Changes to a minibinder against a Saccharomycetales rhodanese-related sulfurtransferase

Target sequence: MYREKKSYSVLTESPEAKLYTYEDVKKLATNPESHPETVLVDVREPIEFSEGHIPGAINLPFKTSPGALELNEDDFLESFGFEKPSRDKELVFYCLGGVRSTAAEELARTFGYNKRGNYVGSYEDWVANENKK

Starting binder: LRIFALEESEELDKLIKKIEKEVKGYKGVEEKIEKIKEIVRKEMKDYNIKFRLLAEGKEEAALDVRLKKGNKEYMLIIIVEKQ

In silico complex, binder last:
């Protein structure tokens, strides 16, 4: 029987997400085998993802599938066609402009993902930097 | 407007539907946020209510709403878009 009232407030304290820059994400995108512990997560809708995305990202559409990470491993695999990231992985979220990714990062925290990153500049910043080359 | 709720209940469904209905008449993100807060305070007045603006961009914002009454706790994440 669970009786601790103070444990409730402690359970809500997880680290804030690490803020990723373009340079940080570029390293992930160009060397995925060197970062097996980190998963880049695009939370834009599938049409946006198909039109262009950061290399190596998985797509978990926030608007159509906000509860994706709540699914068990079998249901996730059936729904998305790839393995659910294990809870010991770092999930680095991005979207178009940083708002959806911040919401998705907060939601992932509630589903037990304690290692989180947020690329707030998101795909707008990615495209802007890639075009400078 | 996109609303995700961690728990489902009849009470929460009614709140969500009221937000969706009444926010339609507003165009600005700030106006929509203030209307959302007004609705939540009125409809959930028996709850301890906490609002947190998670992110704000040019055309959208993300609002976190926490509702607690005794052992009951709800979490809403609301994406608000300019119209």
């Amino acid at each position: 029987m669970y009786r601790e009232k103070k444990s409730y407030s402690v359970l809500t304290e997880s680290p804030e997400a690490k803020l990723y820059t373009y340079e940080d994400v570029k390293k992930l995108a160009t060397n995925p085998e060197s970062h097996p512990e980190t998963v880049l997560v695009d939370v834009r809708e599938p049409i946006e993802f198909s039109e262009g995305h950061i290399p190596g990202a998985i797509n978990l559409p926030f608007k159509t599938s906000p509860g994706a990470l709540e699914l068990n491993e079998d249901d996730f695999l059936e729904s998305f066609g790839f393995e659910k990231p294990s809870r010991d992985k770092e999930l680095v979220f991005y979207c178009l402009g940083g708002v959806r990714s911040t919401a998705a990062e907060e939601l992932a925290r509630t589903f037990g993902y304690n290692k989180r990153g947020n690329y707030v500049g998101s795909y707008e910043d990615w495209v802007a930097n890639e075009n400078k080359k | 407007l996109r609303i995700f709720a961690l728990e489902e209940s009849e009470e929460l469904d009614k709140l969500i539907k009221k937000i969706e209905k009444e926010v339609k008449g507003y165009k600005g993100v700030e106006e929509k946020i203030e209307k959302i807060k007004e609705i939540v305070r009125k409809e959930m007045k028996d709850y301890n209510i906490k609002f947190r603006l998670l992110a704000e961009g040019k055309e959208e914002a993300a609002l976190d709403v926490r509702l607690k009454k005794g052992n009951k706790e709800y979490m809403l994440i609301i994406i608000v878009e300019k119209q």

Every structure and outcome here is a model's prediction, untested by experiment.

Q: Binder Arg2, on the first strand, lies against target Lys63 and hydrogen-bonds to its backbone. Does p.Arg2His weaken or strengthen the grip?

A: It strengthens the predicted grip and becomes the incumbent, the design to beat. Histidine keeps the contact without the hydrogen bond. Removing a positive charge beside a lysine may explain the gain.

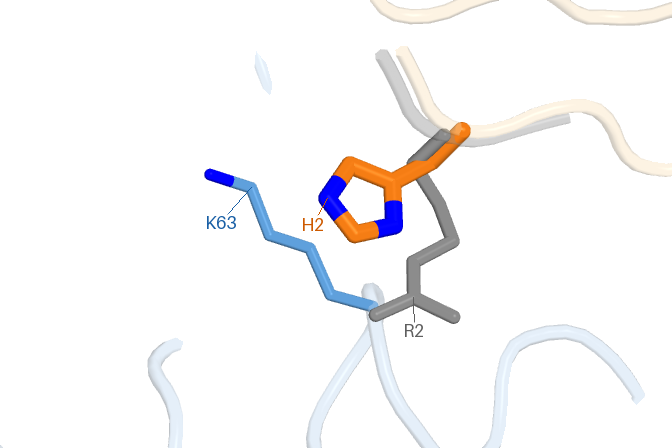
p.Arg2His beside target Lys63, with the old side chain gray, the new one orange and target residues blue. Each close-up shows one of several predicted models, with close polar atoms joined by dashes; the text counts only contacts that most of the models share.

Q: Binder Arg52, on the second strand, forms a salt bridge with target Glu106 but sits near the like-charged target Arg109. Would p.Arg52Lys tighten or loosen the hold?

A: Neither, by prediction, so the incumbent stays. Lysine finds no lasting partner; perhaps the bridge is worth little.

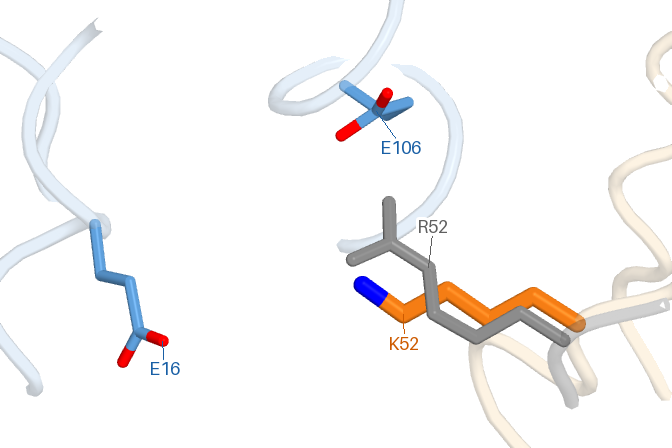
p.Arg52Lys with target Glu16 and Glu106.

Q: Binder Glu60, on the third strand, rests against target Val99. Would p.Glu60Leu outcompete the incumbent?

A: No, it is predicted to lose badly. The binder docks differently, with leucine against target Thr110. Glutamate's charge may help orient it, since target Lys63 and Arg100 are nearby.

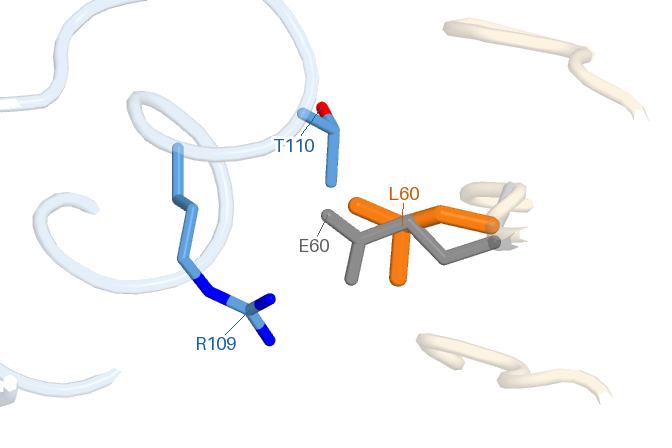
p.Glu60Leu with target Arg109 and Thr110, the old binder overlaid on the new pose.

Q: Binder Ile79, on the fourth strand, meets target Phe62. Does p.Ile79Ser bind better or worse?

A: Far worse, the model says. Serine only grazes the ring, and is probably too small and polar to cover it.

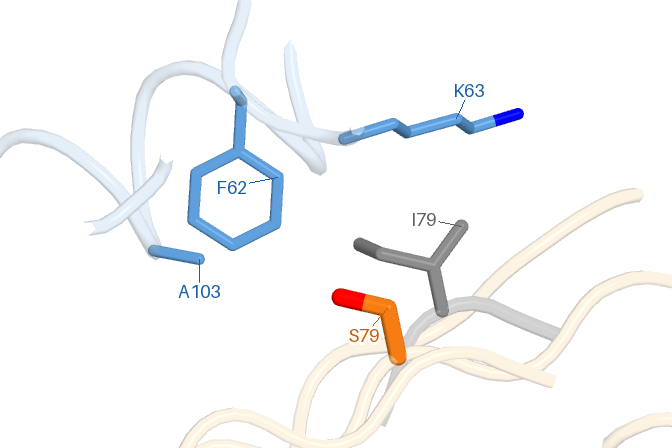
p.Ile79Ser with target Phe62, Lys63 and Ala103.

Q: Binder Ala55, on the second strand, sits against Val99 and Thr102 of a target helix. Does p.Ala55Thr give the target a stronger partner?

A: No, a much weaker one in the prediction. Threonine keeps only Thr102, and binder Phe4 leaves target Phe111, though new contacts form elsewhere. Branching next to the backbone may fit poorly here.

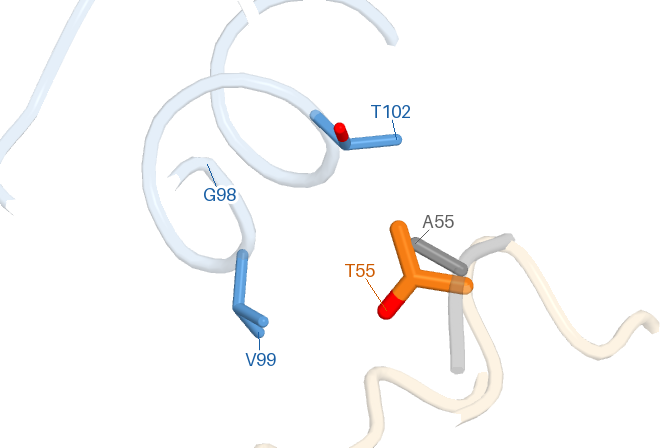
p.Ala55Thr with target Gly98, Val99 and Thr102, the old binder overlaid on the new pose.

Q: Binder Phe4, on the first strand, touches target Pro66, Gly67, Leu107 and Phe111. Binder Ile77, on the fourth, touches target Glu106 and Leu107. Does p.Phe4Leu + p.Ile77Gln weaken or strengthen the grip?

A: It greatly weakens the computed grip. Leucine misses Gly67 and Phe111, glutamine merely brushes the surface, and the binder moves. Both plausibly cost hydrophobic contact, in unknown shares.

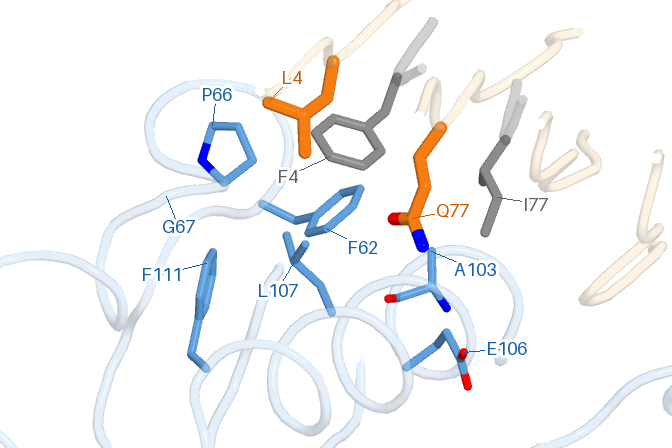
p.Phe4Leu + p.Ile77Gln with target Pro66, Gly67, Glu106, Leu107 and Phe111.

Q: Binder Leu54, on the second strand, leans on target Glu106, while Glu73, on the fourth, skims target Tyr8. Would p.Leu54Arg + p.Glu73Phe tighten or loosen the hold?

A: Loosen it greatly, as modelled. Arginine bridges to target Glu105 and Glu106, and phenylalanine reaches target Leu11. But the binder slides, losing contacts with target Gly67 and Phe111, so the new pairings may come at the expense of the existing fit.

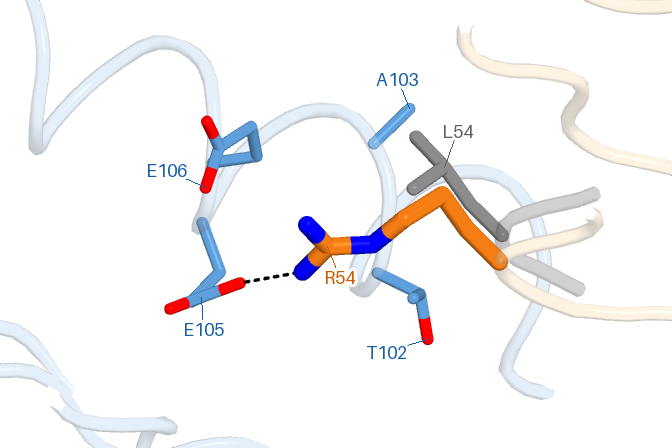
p.Leu54Arg with target Thr102, Glu105 and Glu106.

Q: With binder Phe4 spanning target Pro66, Gly67, Leu107 and Phe111, and Glu73 just reaching target Tyr8, would p.Phe4Ile + p.Glu73Ser outcompete the incumbent?

A: No, it is expected to lose. In a displaced binder, isoleucine gains target Phe62 but gives up Gly67 and Phe111, and serine has no partner. The missing ring is the likelier cause, since Glu73 was so peripheral.

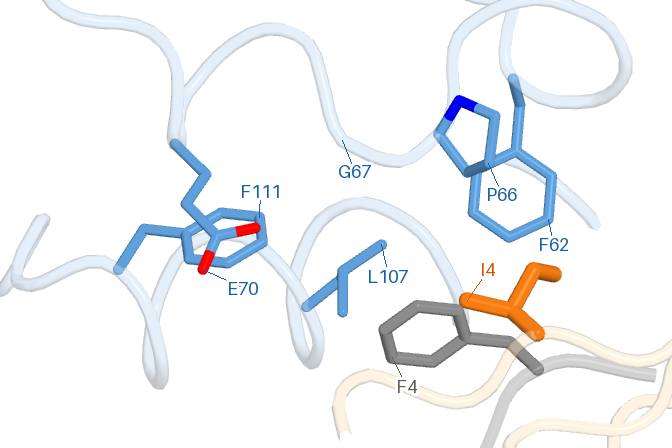
p.Phe4Ile with target Phe62, Pro66, Gly67, Leu107 and Phe111.

Q: Binder Phe4 covers that same patch, and Ile77 lies against target Glu106 and Leu107. Does p.Phe4Trp + p.Ile77Tyr bind better or worse?

A: Predicted binding drops sharply. Both rings keep the old partners, but the binder repositions and its Met75 leaves target Thr110. One or both may be too bulky.

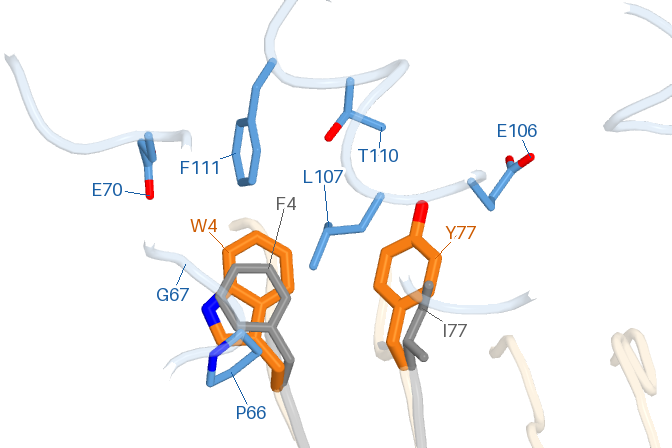
p.Phe4Trp + p.Ile77Tyr with target Pro66, Glu106, Leu107 and Phe111, the old binder overlaid on the new pose.

Q: Binder Leu6, in a loop, contacts target Tyr8 and Phe111, and Ala55 contacts target Val99 and Thr102. Does p.Leu6Pro + p.Ala55Lys make a stronger partner?

A: Yes, a stronger one by prediction, and the new incumbent. Proline keeps Phe111, lysine keeps Val99 and Thr102, and binder Met75 gains target Leu107. Proline may stiffen the loop, and lysine's unbranched stem may fit where threonine does not, but neither can be credited alone.

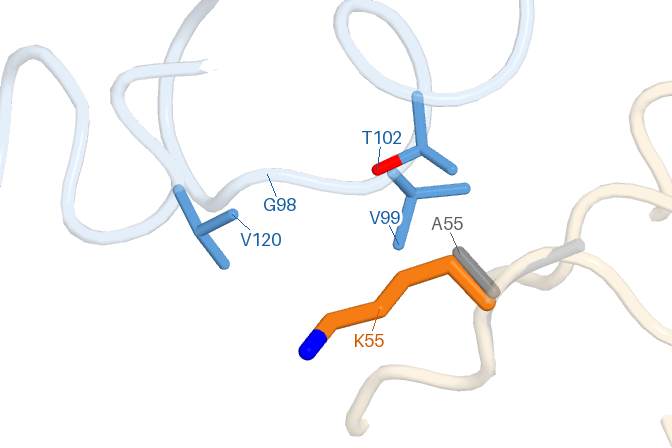
p.Ala55Lys with target Gly98, Val99, Thr102 and Val120.

Q: Binder Phe4 still reaches target Pro66, Gly67, Leu107 and Phe111, and Glu81, on the fourth strand, pairs with target Lys63. Does p.Phe4Met + p.Glu81Pro weaken or strengthen the grip?

A: It weakens the modelled grip. Methionine holds only Pro66 and Leu107, and proline forfeits the salt bridge. Either loss could be responsible.

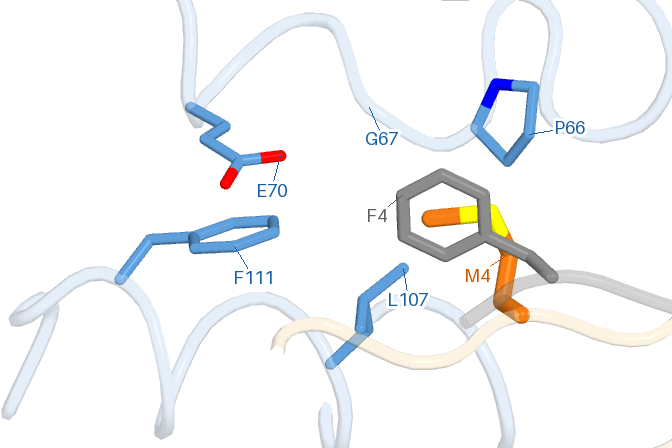
p.Phe4Met with target Pro66, Gly67, Leu107 and Phe111.

Q: Neither binder Glu8, in a loop, nor Ile78, on the fourth strand, keeps contact with the target. Would p.Glu8Lys + p.Ile78Met tighten or loosen the hold?

A: Tighten it, the model predicts, and this variant becomes the incumbent. Neither new residue engages the target, but the binder resettles, bringing its Pro6 to target Leu107, Ala62 to target Ala103 and Ile77 to target Glu106. Binder Arg52 also moves clear of target Arg109. The effect seems indirect, and the contacts do not reveal which change drives it.

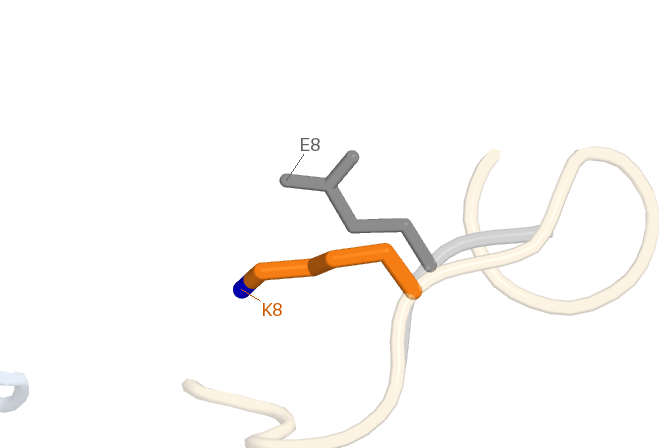
p.Glu8Lys, with no target residue near enough to draw.

Q: Binder Met75, on the fourth strand, lies across target Glu106, Leu107 and Thr110. Would p.Met75Gln outcompete the incumbent?

A: Plausibly not; they are evenly matched in prediction, and methionine stays. Glutamine hydrogen-bonds to Thr110, which may repay the lost packing.

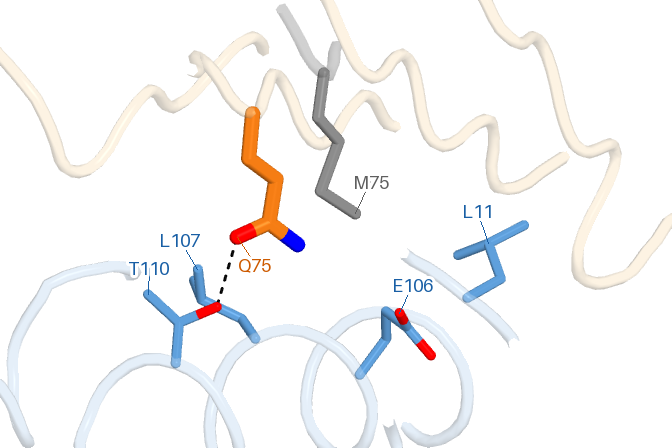
p.Met75Gln with target Glu106, Leu107 and Thr110.

Q: Binder Ala61, on the third strand, grazes target Val99, and Glu81 bridges to target Lys63. Does p.Ala61Asp + p.Glu81Ser bind better or worse?

A: Much worse, as computed. Aspartate still only grazes Val99, the bridge disappears, and the binder moves, lifting its Leu54 and Lys55 off the target helix. Aspartate generally suits strands poorly and may compound the lost charge pair.

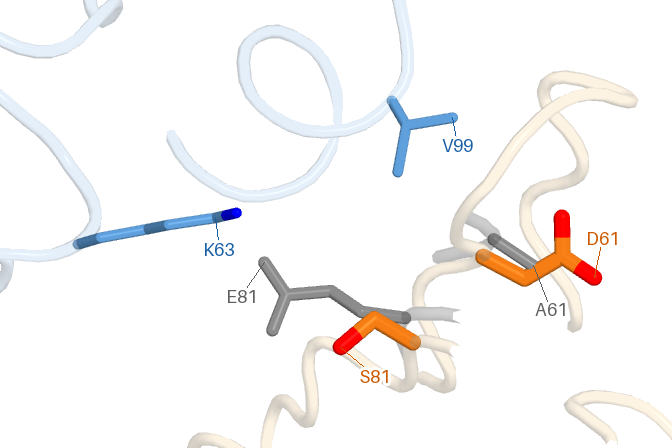
p.Ala61Asp + p.Glu81Ser with target Lys63 and Val99.

Q: Binder His2 rests against target Lys63. Does p.His2Phe make a stronger partner?

A: No, an equivalent one by prediction, so histidine remains. Phenylalanine adds target Phe62 and Pro66, but binder Phe4, Pro6 and Ala62 lose contacts, which may cancel the gain.

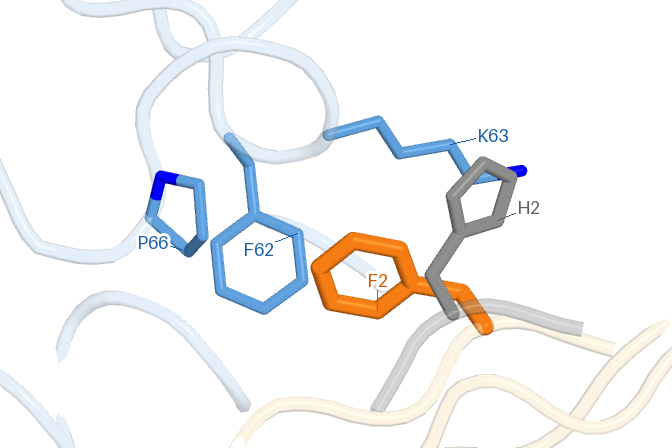
p.His2Phe with target Phe62, Lys63 and Pro66.

Q: Binder Glu7, in a loop, has no lasting target partner. Does p.Glu7Gln weaken or strengthen the grip?

A: Neither; the predicted grip is essentially unchanged, and the incumbent stands. Glutamine is also unengaged, so this charge probably matters little.

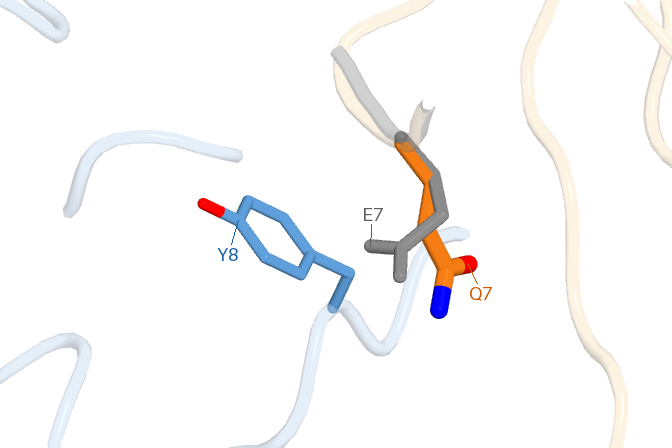
p.Glu7Gln with target Tyr8.

Q: Binder Pro6 sits against target Leu107 and Phe111, and Glu81 pairs with target Lys63. Would p.Pro6Ala + p.Glu81Pro tighten or loosen the hold?

A: Loosen it, in the model. Alanine only brushes target Glu70, the salt bridge goes, and the binder drifts until its Arg52 again nears target Arg109. Lost packing and lost charge pairing may both contribute.

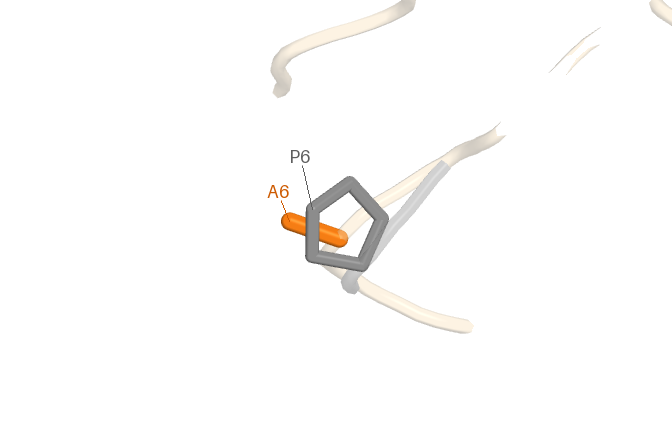
p.Pro6Ala, the old binder overlaid on the new pose, with no target residue near enough to draw.

Q: Binder Phe4 touches target Pro66, Gly67, Leu107 and Phe111, and Lys55 touches target Val99 and Thr102. Would p.Phe4Leu + p.Lys55Ala outcompete the incumbent?

A: No, it is predicted to lose heavily, despite new contacts with target Leu11. Alanine retains lysine's partners, while leucine again misses Gly67 and Phe111. That points toward position 4, though undoing the lysine may also cost something.

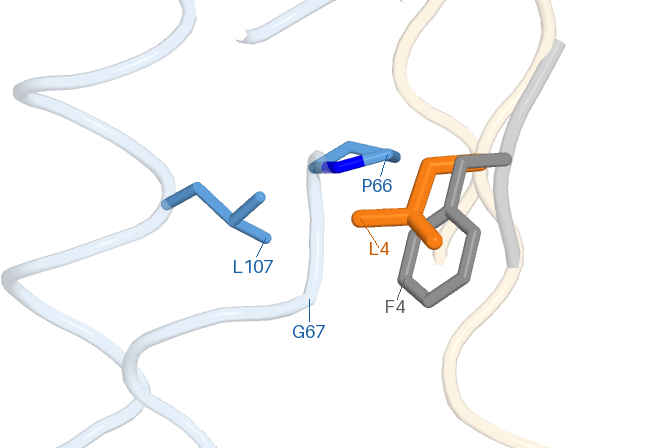
p.Phe4Leu with target Pro66, Gly67 and Leu107.

Q: Binder Arg52 still bridges to target Glu106, now without target Arg109 close by. Does p.Arg52Lys bind better or worse in this setting?

A: Predicted binding is about the same, and arginine stays. Lysine again makes no durable contact. The bridge may be dispensable because binder Arg66 also pairs with Glu106.

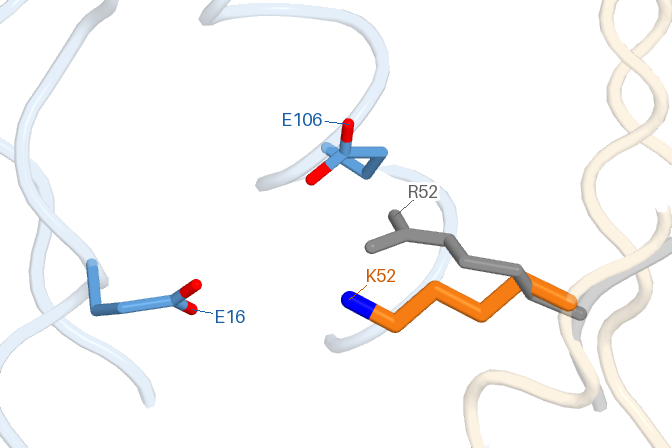
p.Arg52Lys with target Glu16 and Glu106.

The best design carries p.Arg2His + p.Leu6Pro + p.Glu8Lys + p.Ala55Lys + p.Ile78Met. It is predicted to bind far better than the starting binder, with a confidently modelled interface.

Final binder: LHIFAPEKSEELDKLIKKIEKEVKGYKGVEEKIEKIKEIVRKEMKDYNIKFRLLKEGKEEAALDVRLKKGNKEYMLIMIVEKQ

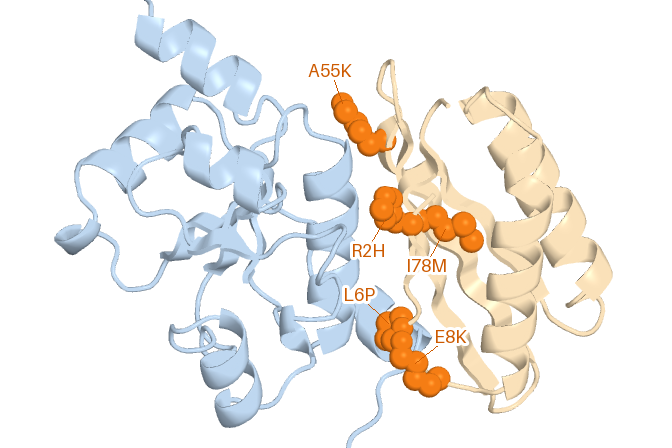
The final complex, with the target pale blue, the binder pale orange and side chains that differ from the start as orange spheres.

The predictions favor a binder that lays hydrophobic strand residues against the target's helix and neighboring loop. Binder Phe4 covers target Pro66, Gly67, Leu107 and Phe111, with Pro6 alongside. Binder Ile79 covers target Phe62, while Ile77 and Leu54 lie along the helix around target Glu106. Serine at 79 fares badly alone, and every variant replacing Phe4, Ile77 or Leu54 loses, though always with another change present.

Near target Lys63 and Arg100, the predictions favor acidic side chains: binder Glu60 bridges to both in the final design, and Glu81 to Lys63, although the evidence for Glu81 comes only from paired changes. Binder position 2 does well with histidine or phenylalanine in place of arginine. Position 55 accommodates alanine or lysine, and positions 7, 52 and 75 tolerate the similarly sized replacements tried.

The models argue against leucine at binder position 60, threonine at 55, larger rings at 4 and 77 together, and added salt bridges that come with lost hydrophobic contact around target Phe111.